Interviewer: What surface does this antibody Fv cover on its target, a phage portal protein from Eubacterium?

Designer: A mostly helical face and the strands beside it. All structures and outcomes here are computed rather than measured, so real binding may differ.

Interviewer: The target sequence is: MLEGRTKTININEYSKAGDDRICQFYANINSDAPETMDMGRSILNQELYKINRVQAMKDQADFETYVYGIQDEMIAEKNNSQEVTE

The starting design is: VH: QVQLQQSGPRLVRPSQTLSLTCAISGDSSSTSVRRASWIRQSPSRGLEWLGRTHPFNGGSNEYAVSVKSRITVNPDTSRNQFTLQLNSVTPEDTALYYCARLGPKYGSIVFDYWGQGTLVTVSS VL: QSALTQPASVSGSPGQSITISCTGTSSDVDILELATWYQQHPDKAPKVLLYYVDKRPSGVSSRFSGSKSGNTASLTISGLQAEDQADYHCSSMLDFSKWVFGGGTKLTVL

Modelled complex:
């Protein structure tokens, strides 16, 4: 019988202009506390960011949508476990 | 479905702190607290985004430049509440204040659920 | 002054088509690629009408359509109905996590 399983999901992606990276995005979600997702952004090239801000903002929004979906699924799984015990 | 219910005073004196609360209920209410923003509406400036809780642990909250020195927003996931504090108010802060959730229903650039609004008057 | 400019008012008769514009005032970035439209009836909160220029949420009539040309996004309402009388707001982003709204357009259906 298995007990105490935890999972961590780590996601890393880049915003690019052509072959050049503008920003890095990451997210880290732990099944123990999925409500407190750790997410970050680093601008890798300030000059490219300044002239490509719309593309970078769109890429951040797309990244957030993806990780919010994962977060919601993990929270639903945790709540199902807690609902059973209540 | 998510519901956002606002509360707080409707009259605040100049130089005081405006405090509002947004209570969030329904599906995904705990995560909605961390995706919320405050937005206000006035005849002279229309809709104006004010700030959001930062979705990243250890990150800073994001605020509009116009209020950045005076604003604080706070998530309280244990009570499913999202709060606004705006310090040193003036009559120009008179507005209808909304809390609103950023996505994910229509993408993370879209405010998909809104509270009912709280009209706050700042006057002596 | 908002970075997004909308006409203050527009009017039309039932059955007609009208278009509401939303023009960016910055020359550095084409922010209207992220254009979002909200409909707001009196004493109600705004609600999403269109997002990403032309995407329509489930439940929004196909009478509402969007387009973009250069630094201008457009909302077109065909077959005007009395219930379309409302305020319409465009929005976009100027920077990471910084939203901007147009001044709003009051649509009157005559």
């Amino acid at each position: 019988m298995l007990e105490g399983r935890t999972k961590t999901i780590n996601i890393n992606e880049y915003s690019k202009a052509g072959d050049d990276r503008i920003c890095q995005f990451y997210a880290n979600i732990n099944s123990d506390a999925p409500e407190t997702m750790d997410m970050g952004r680093s601008i890798l090239n300030q000059e490219l960011y300044k002239i490509n801000r719309v593309q970078a903002m769109k890429d951040q929004a797309d990244f957030e949508t993806y990780v919010y979906g994962i977060q919601d699924e993990m929270i639903a799984e945790k709540n199902n476990s807690q609902e059973v015990t209540e | 479905q998510v519901q956002l219910q606002q509360s707080g005073p409707r009259l605040v004196r100049p130089s005081q702190t405006l405090s509002l609360t947004c209570a969030i209920s329904g599906d995904s209410s705990s995560t909605s607290v961390r995706r919320a923003s405050w937005i206000r509406q006035s005849p002279s400036r229309g809709l104006e985004w004010l700030g959001r809780t930062h979705p990243f642990n250890g990150g800073s909250n994001e605020y509009a430049v116009s209020v950045k020195s005076r604003i604080t927003v706070n998530p309280d996931t244990s009570r499913n509440q999202f709060t606004l504090q705006l310090n040193s108010v003036t009559p120009e802060d008179t507005a209808l204040y909304y809390c609103a959730r950023l996505g994910p229903k229509y993408g993370s650039i879209v405010f998909d659920y809104w509270g009912q609004g709280t009209l706050v008057t700042v006057s002596s | 002054q908002s970075a997004l400019t909308q006409p203050a008012s527009v009017s039309g008769s039932p059955g007609q088509s009208i278009t509401i514009s939303c023009t960016g005032t910055s020359s550095d970035v084409d922010i209207l690629e992220l254009a979002t439209w909200y409909q707001q009836h009196p004493d109600k909160a705004p609600k999403v009408l269109l997002y990403y220029v032309d995407k329509r949420p489930s439940g929004v009539s196909s009478r509402f359509s969007g387009s973009k040309s250069g630094n201008t996004a457009s909302l077109t309402i065909s077959g005007l109905q009395a219930e379309d009388q409302a305020d319409y707001h465009c929005s976009s982003m100027l920077d990471f996590s910084k939203w901007v709204f147009g001044g709003g357009t009051k649509l009157t259906v005559l």

How do we tell the residues apart?

Designer: HC and LC mark the binder's heavy and light chains, and unmarked residues are the target's. Numbering is sequential along each chain.

Interviewer: The first candidate combines LC F96M and LC S97D. How does it fare?

Designer: It is predicted to bind better. LC Met96 keeps the ring's place against Tyr49, Ala56 and Met57, trading Cys23 and Ile43 for Phe25. Where serine grazed Gln60, LC Asp97 hydrogen-bonds to it and forms a salt bridge with Arg41, despite nearby Glu64. Either substitution could be responsible, and both enter the best design so far, on which each candidate builds.

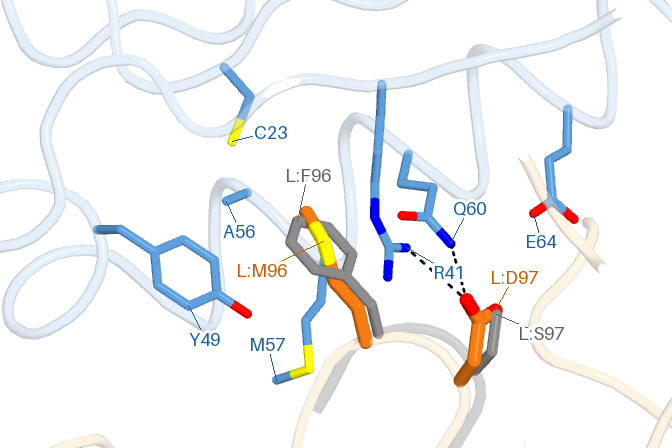
LC F96M and LC S97D near Arg41, Tyr49 and Gln60, with old side chains gray, new ones orange and target residues blue. The close-ups each come from a single predicted structure, whose polar contacts are dashed; some don't hold up in repeat predictions, and the text doesn't count them.

Interviewer: What about HC S108F with LC I31D?

Designer: That is far inferior by the score. HC Ser108 lay against Ala61 and Glu64 and hydrogen-bonded to Thr65. Phenylalanine keeps only Glu64 and the binder shifts, suggesting crowding. LC Asp31 loses a faint contact with Val54.

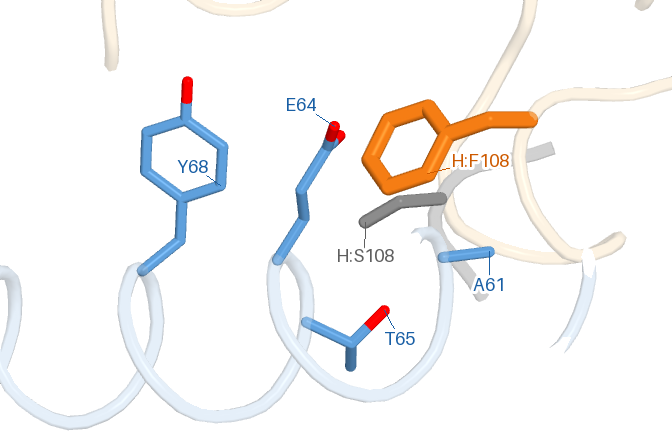
HC S108F beside Ala61, Glu64 and Thr65.

Interviewer: And HC R35L with HC R52L?

Designer: Predicted binding is about level, so neither is kept. The leucines give up HC Arg35's Tyr68 packing and Asp72 salt bridge, plus HC Arg52's marginal contacts. HC Arg34 takes over Tyr68 and Asp72, which may compensate.

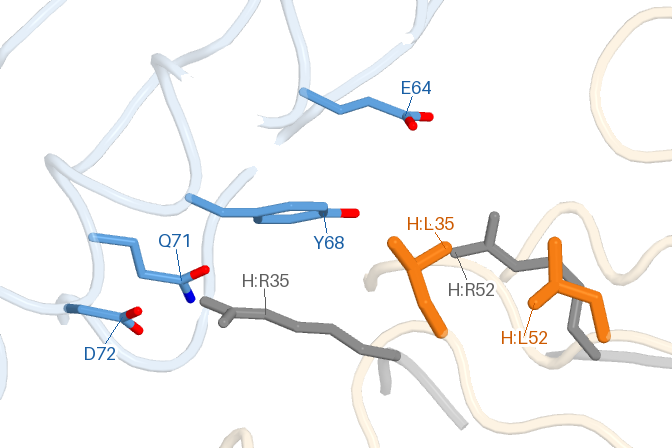
HC R35L and HC R52L near Tyr68 and Asp72.

Interviewer: How do LC M96Y and LC D97Y do?

Designer: They are expected to hurt greatly. Of methionine's many neighbours, LC Tyr96 retains only Arg41. LC Tyr97 hydrogen-bonds to Gln60 and Glu64, apparently a poor trade for the lost packing and salt bridge.

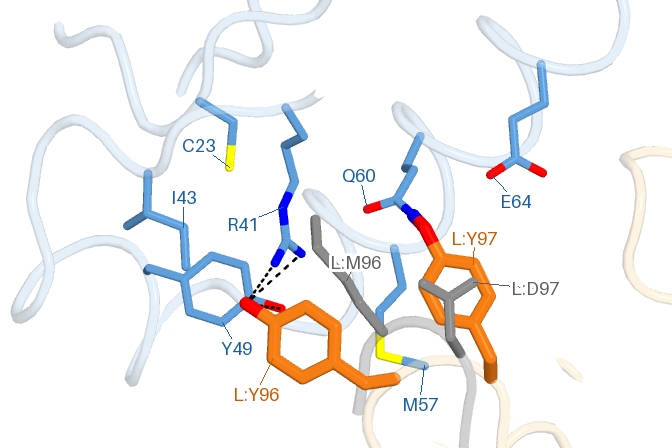
LC M96Y and LC D97Y near Arg41, Gln60 and Glu64.

Interviewer: What of LC M93Y with LC D97H?

Designer: This candidate is predicted to bind much worse. LC Tyr93 stays against Met57 and adds a hydrogen bond to Gln60, but LC His97 loses aspartate's links to Arg41 and Gln60. Again the missing charge pair may matter.

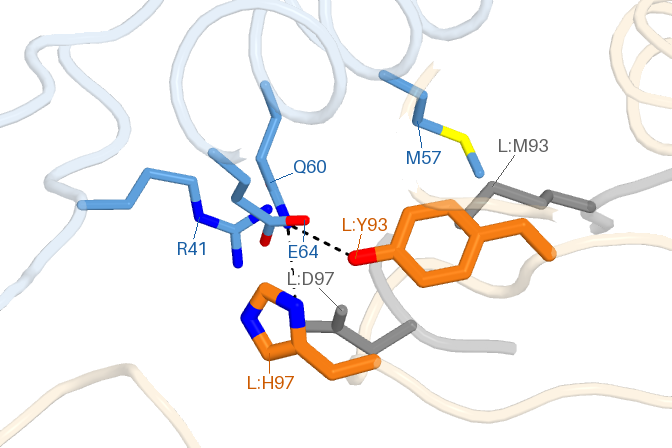
LC M93Y and LC D97H near Arg41, Met57 and Gln60.

Interviewer: And HC L102S with LC L34F?

Designer: The score hardly separates it from the best design so far, which stays. LC Phe34 adds Val54 to leucine's contacts with Met57 and Lys58, while LC Met93 loses Met57. HC Ser102 forfeits only a brush with Glu64.

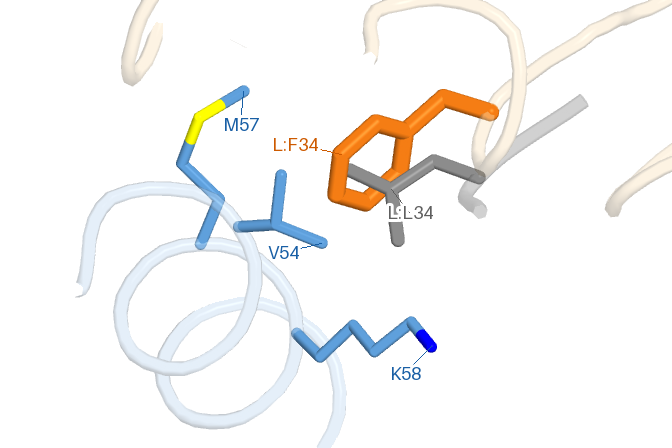
LC L34F beside Val54, Met57 and Lys58.

Interviewer: What happens with HC R35L and LC D95V?

Designer: They are expected to hurt. Valine cannot make LC Asp95's hydrogen bond to Tyr49, HC Leu35 loses the Asp72 salt bridge, and the binder moves. HC R35L was tolerated earlier, which casts suspicion on the valine, though the partner substitution differed.

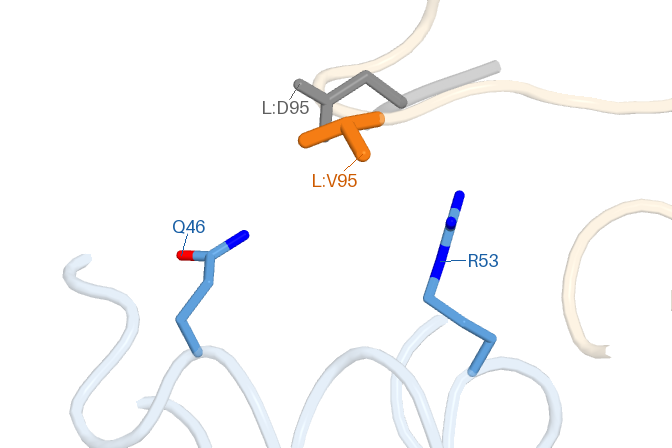
LC D95V near Gln46 and Arg53, with the old binder overlaid on the new pose.

Interviewer: How about HC R52N with HC N57Y?

Designer: No real change is predicted, and neither carries forward. HC Tyr57 reaches Gly40 and Arg41, where asparagine had no stable contact, and HC Asn52 sheds only weak ones. HC Arg34 again replaces HC Arg35 at Tyr68 and Asp72.

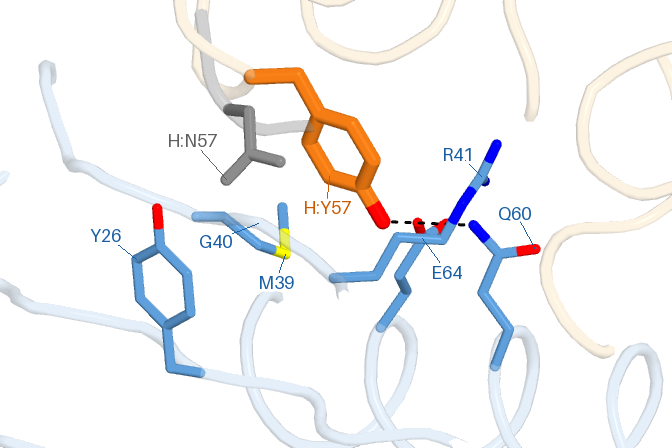
HC N57Y beside Gly40 and Arg41.

Interviewer: And HC T31Y with HC S108N?

Designer: Binding is predicted to be far worse. HC Tyr31 exchanges Gln71 for Tyr68, while HC Asn108 loses Ala61 and Thr65. The pose shifts, as with phenylalanine, so even a modestly larger polar side chain may fit badly in the serine's place.

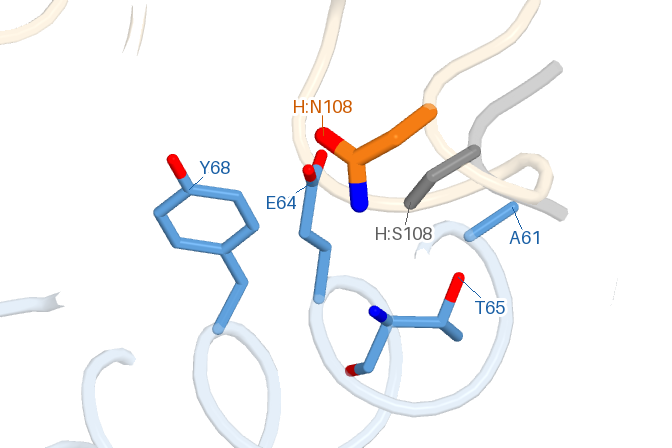
HC S108N beside Ala61, Glu64 and Thr65.

Interviewer: Where do LC L34Y and LC L94A land?

Designer: They are much inferior by the score. LC Tyr34 keeps leucine's packing and adds hydrogen bonds to the Val54 and Lys58 backbones, while LC Ala94 stays peripheral. Those contacts don't explain the drop, though losses elsewhere might: HC Ser108 leaves Ala61, and LC Met93 leaves Met57.

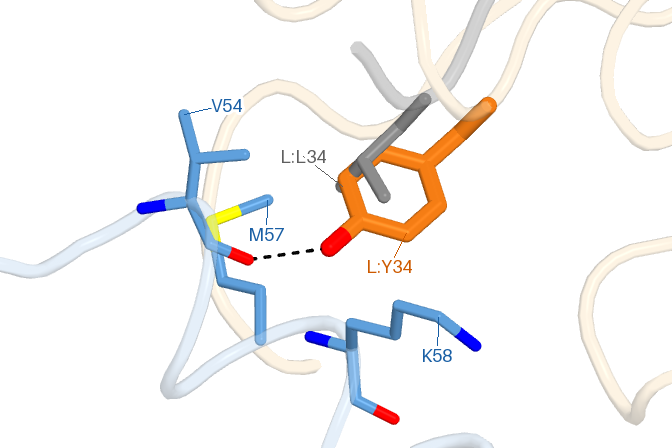
LC L34Y beside Val54, Met57 and Lys58.

Interviewer: What about LC D30I with LC L94F?

Designer: The pair is predicted to bind worse. LC Ile30 loses a glancing contact with Val54, while LC Phe94 gains a backbone hydrogen bond to Arg53. The cost may be indirect, since LC Met96 parts from Phe25 and HC Ser108 loses its backbone bond to Thr65.

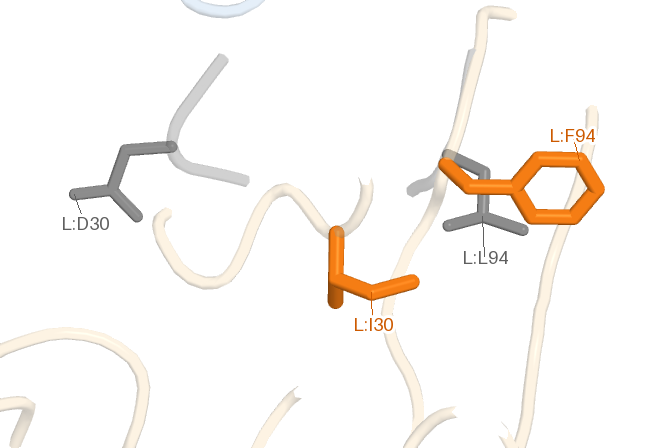
LC D30I and LC L94F, with no target residue near enough to draw.

Interviewer: And HC S28L with HC N57V?

Designer: It is roughly a tie by the score, so both are dropped. HC Leu28 loses a slight touch on Asp72. HC Val57 newly rests against Asp38 and pairs backbones with Met39, without evident benefit.

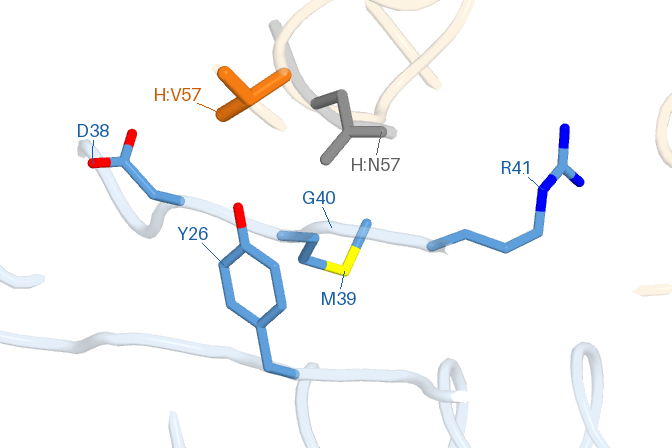
HC N57V beside Asp38 and Met39.

Interviewer: How do LC V29Y and LC L94Q compare?

Designer: They are expected to make little difference and are not kept. LC Tyr29 gives up valine's packing against Arg53, while the LC Gln94 backbone gains a hydrogen bond to that residue, perhaps an even exchange.

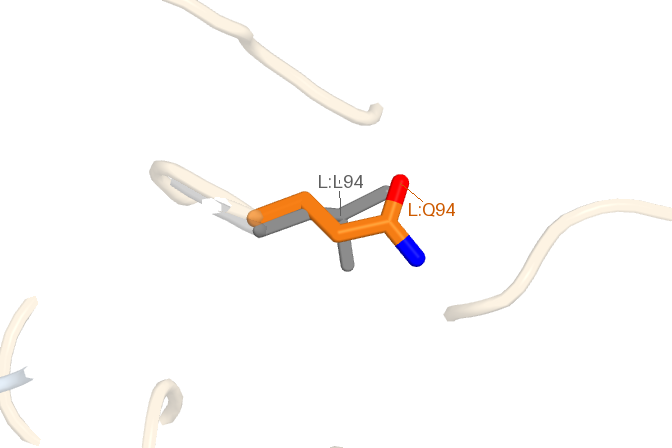
LC L94Q, with no target residue in drawing range.

Interviewer: What do HC F56Y and HC Y106R do?

Designer: This candidate is superior by the score and becomes the best design so far. HC Phe56 touched only Met39. Tyrosine also spreads over Gly40, Arg41, Gln60 and Glu64, and hydrogen-bonds to Glu64, plausibly through its added hydroxyl. HC Arg106 just grazes Thr65, where its predecessor had no stable contact. Elsewhere, HC Ser29 bonds to Gln71 and HC Ser30 to Glu35, though the Asp72 salt bridge goes. The contacts point toward HC Tyr56, but neither substitution appears alone.

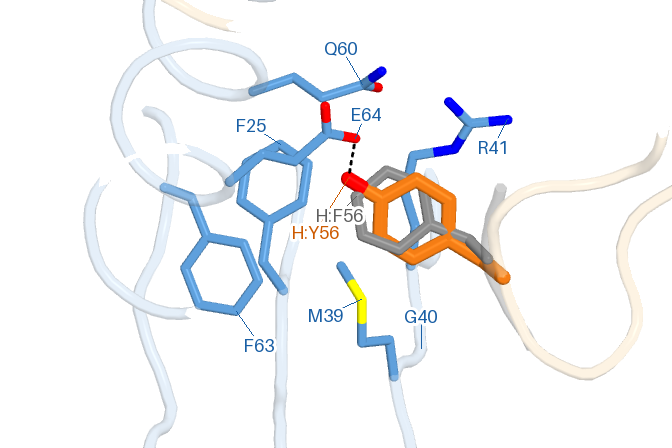
HC F56Y among Met39, Arg41, Gln60 and Glu64.

Interviewer: And HC N57S with HC K105T?

Designer: Predicted binding is essentially unchanged, so neither stays. HC Asn57 now hydrogen-bonds to Asp38 and the Met39 backbone, and serine preserves both links. HC Thr105, like the lysine, only skims Thr65.

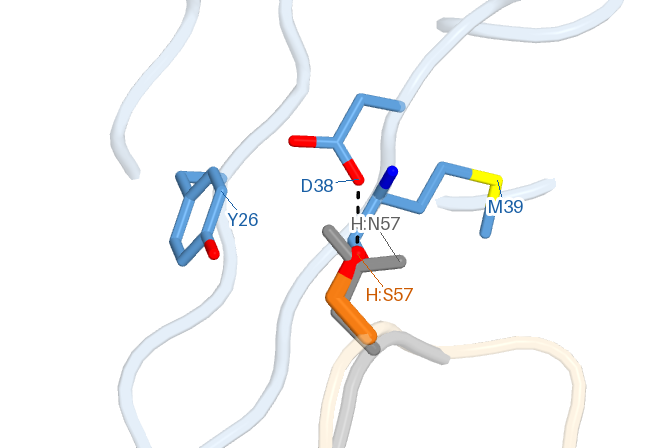
HC N57S beside Tyr26, Asp38 and Met39.

Interviewer: What about HC H54R with HC N57S?

Designer: That combination is expected to hurt. HC Ser57 keeps Asp38 but loses Met39, and the bonds from HC Ser29 and HC Ser30 disappear. Neither side chain at HC position 54 steadily touches the target, so any effect of the arginine is probably indirect.

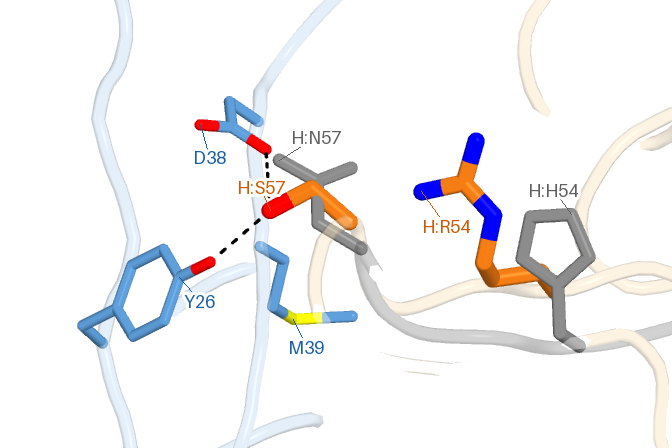
HC H54R and HC N57S, shown with Tyr26, Asp38 and Met39.

Interviewer: Which design is best overall?

Designer: The one carrying LC F96M, LC S97D, HC F56Y and HC Y106R. It is predicted to bind far better than the start, with a confidently modelled interface. Its sequence is: VH: QVQLQQSGPRLVRPSQTLSLTCAISGDSSSTSVRRASWIRQSPSRGLEWLGRTHPYNGGSNEYAVSVKSRITVNPDTSRNQFTLQLNSVTPEDTALYYCARLGPKRGSIVFDYWGQGTLVTVSS VL: QSALTQPASVSGSPGQSITISCTGTSSDVDILELATWYQQHPDKAPKVLLYYVDKRPSGVSSRFSGSKSGNTASLTISGLQAEDQADYHCSSMLDMDKWVFGGGTKLTVL

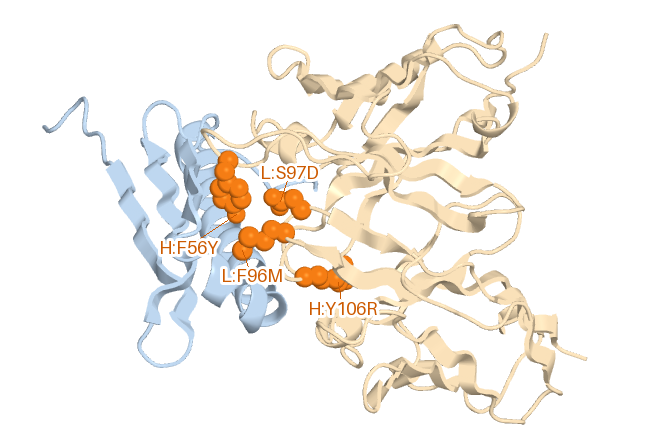
The final complex, with the target pale blue, the binder pale orange and substituted side chains as orange spheres.

Interviewer: So what does this target want from a binder?

Designer: The predictions favor a flexible hydrophobic side chain at LC 96, between Phe25, Tyr49 and Met57, flanked by aspartates at LC 95 for Tyr49 and LC 97 for Arg41. They also favor nonpolar residues at LC 34 and LC 93 against Met57, a small serine at HC 108 by Glu64, and a ring that can hydrogen-bond at HC 56.

They disfavor larger residues at HC 108, tyrosine at LC 34, LC 93 or LC 96, and replacing either aspartate. Because the substitutions come in pairs, each of these preferences remains an inference.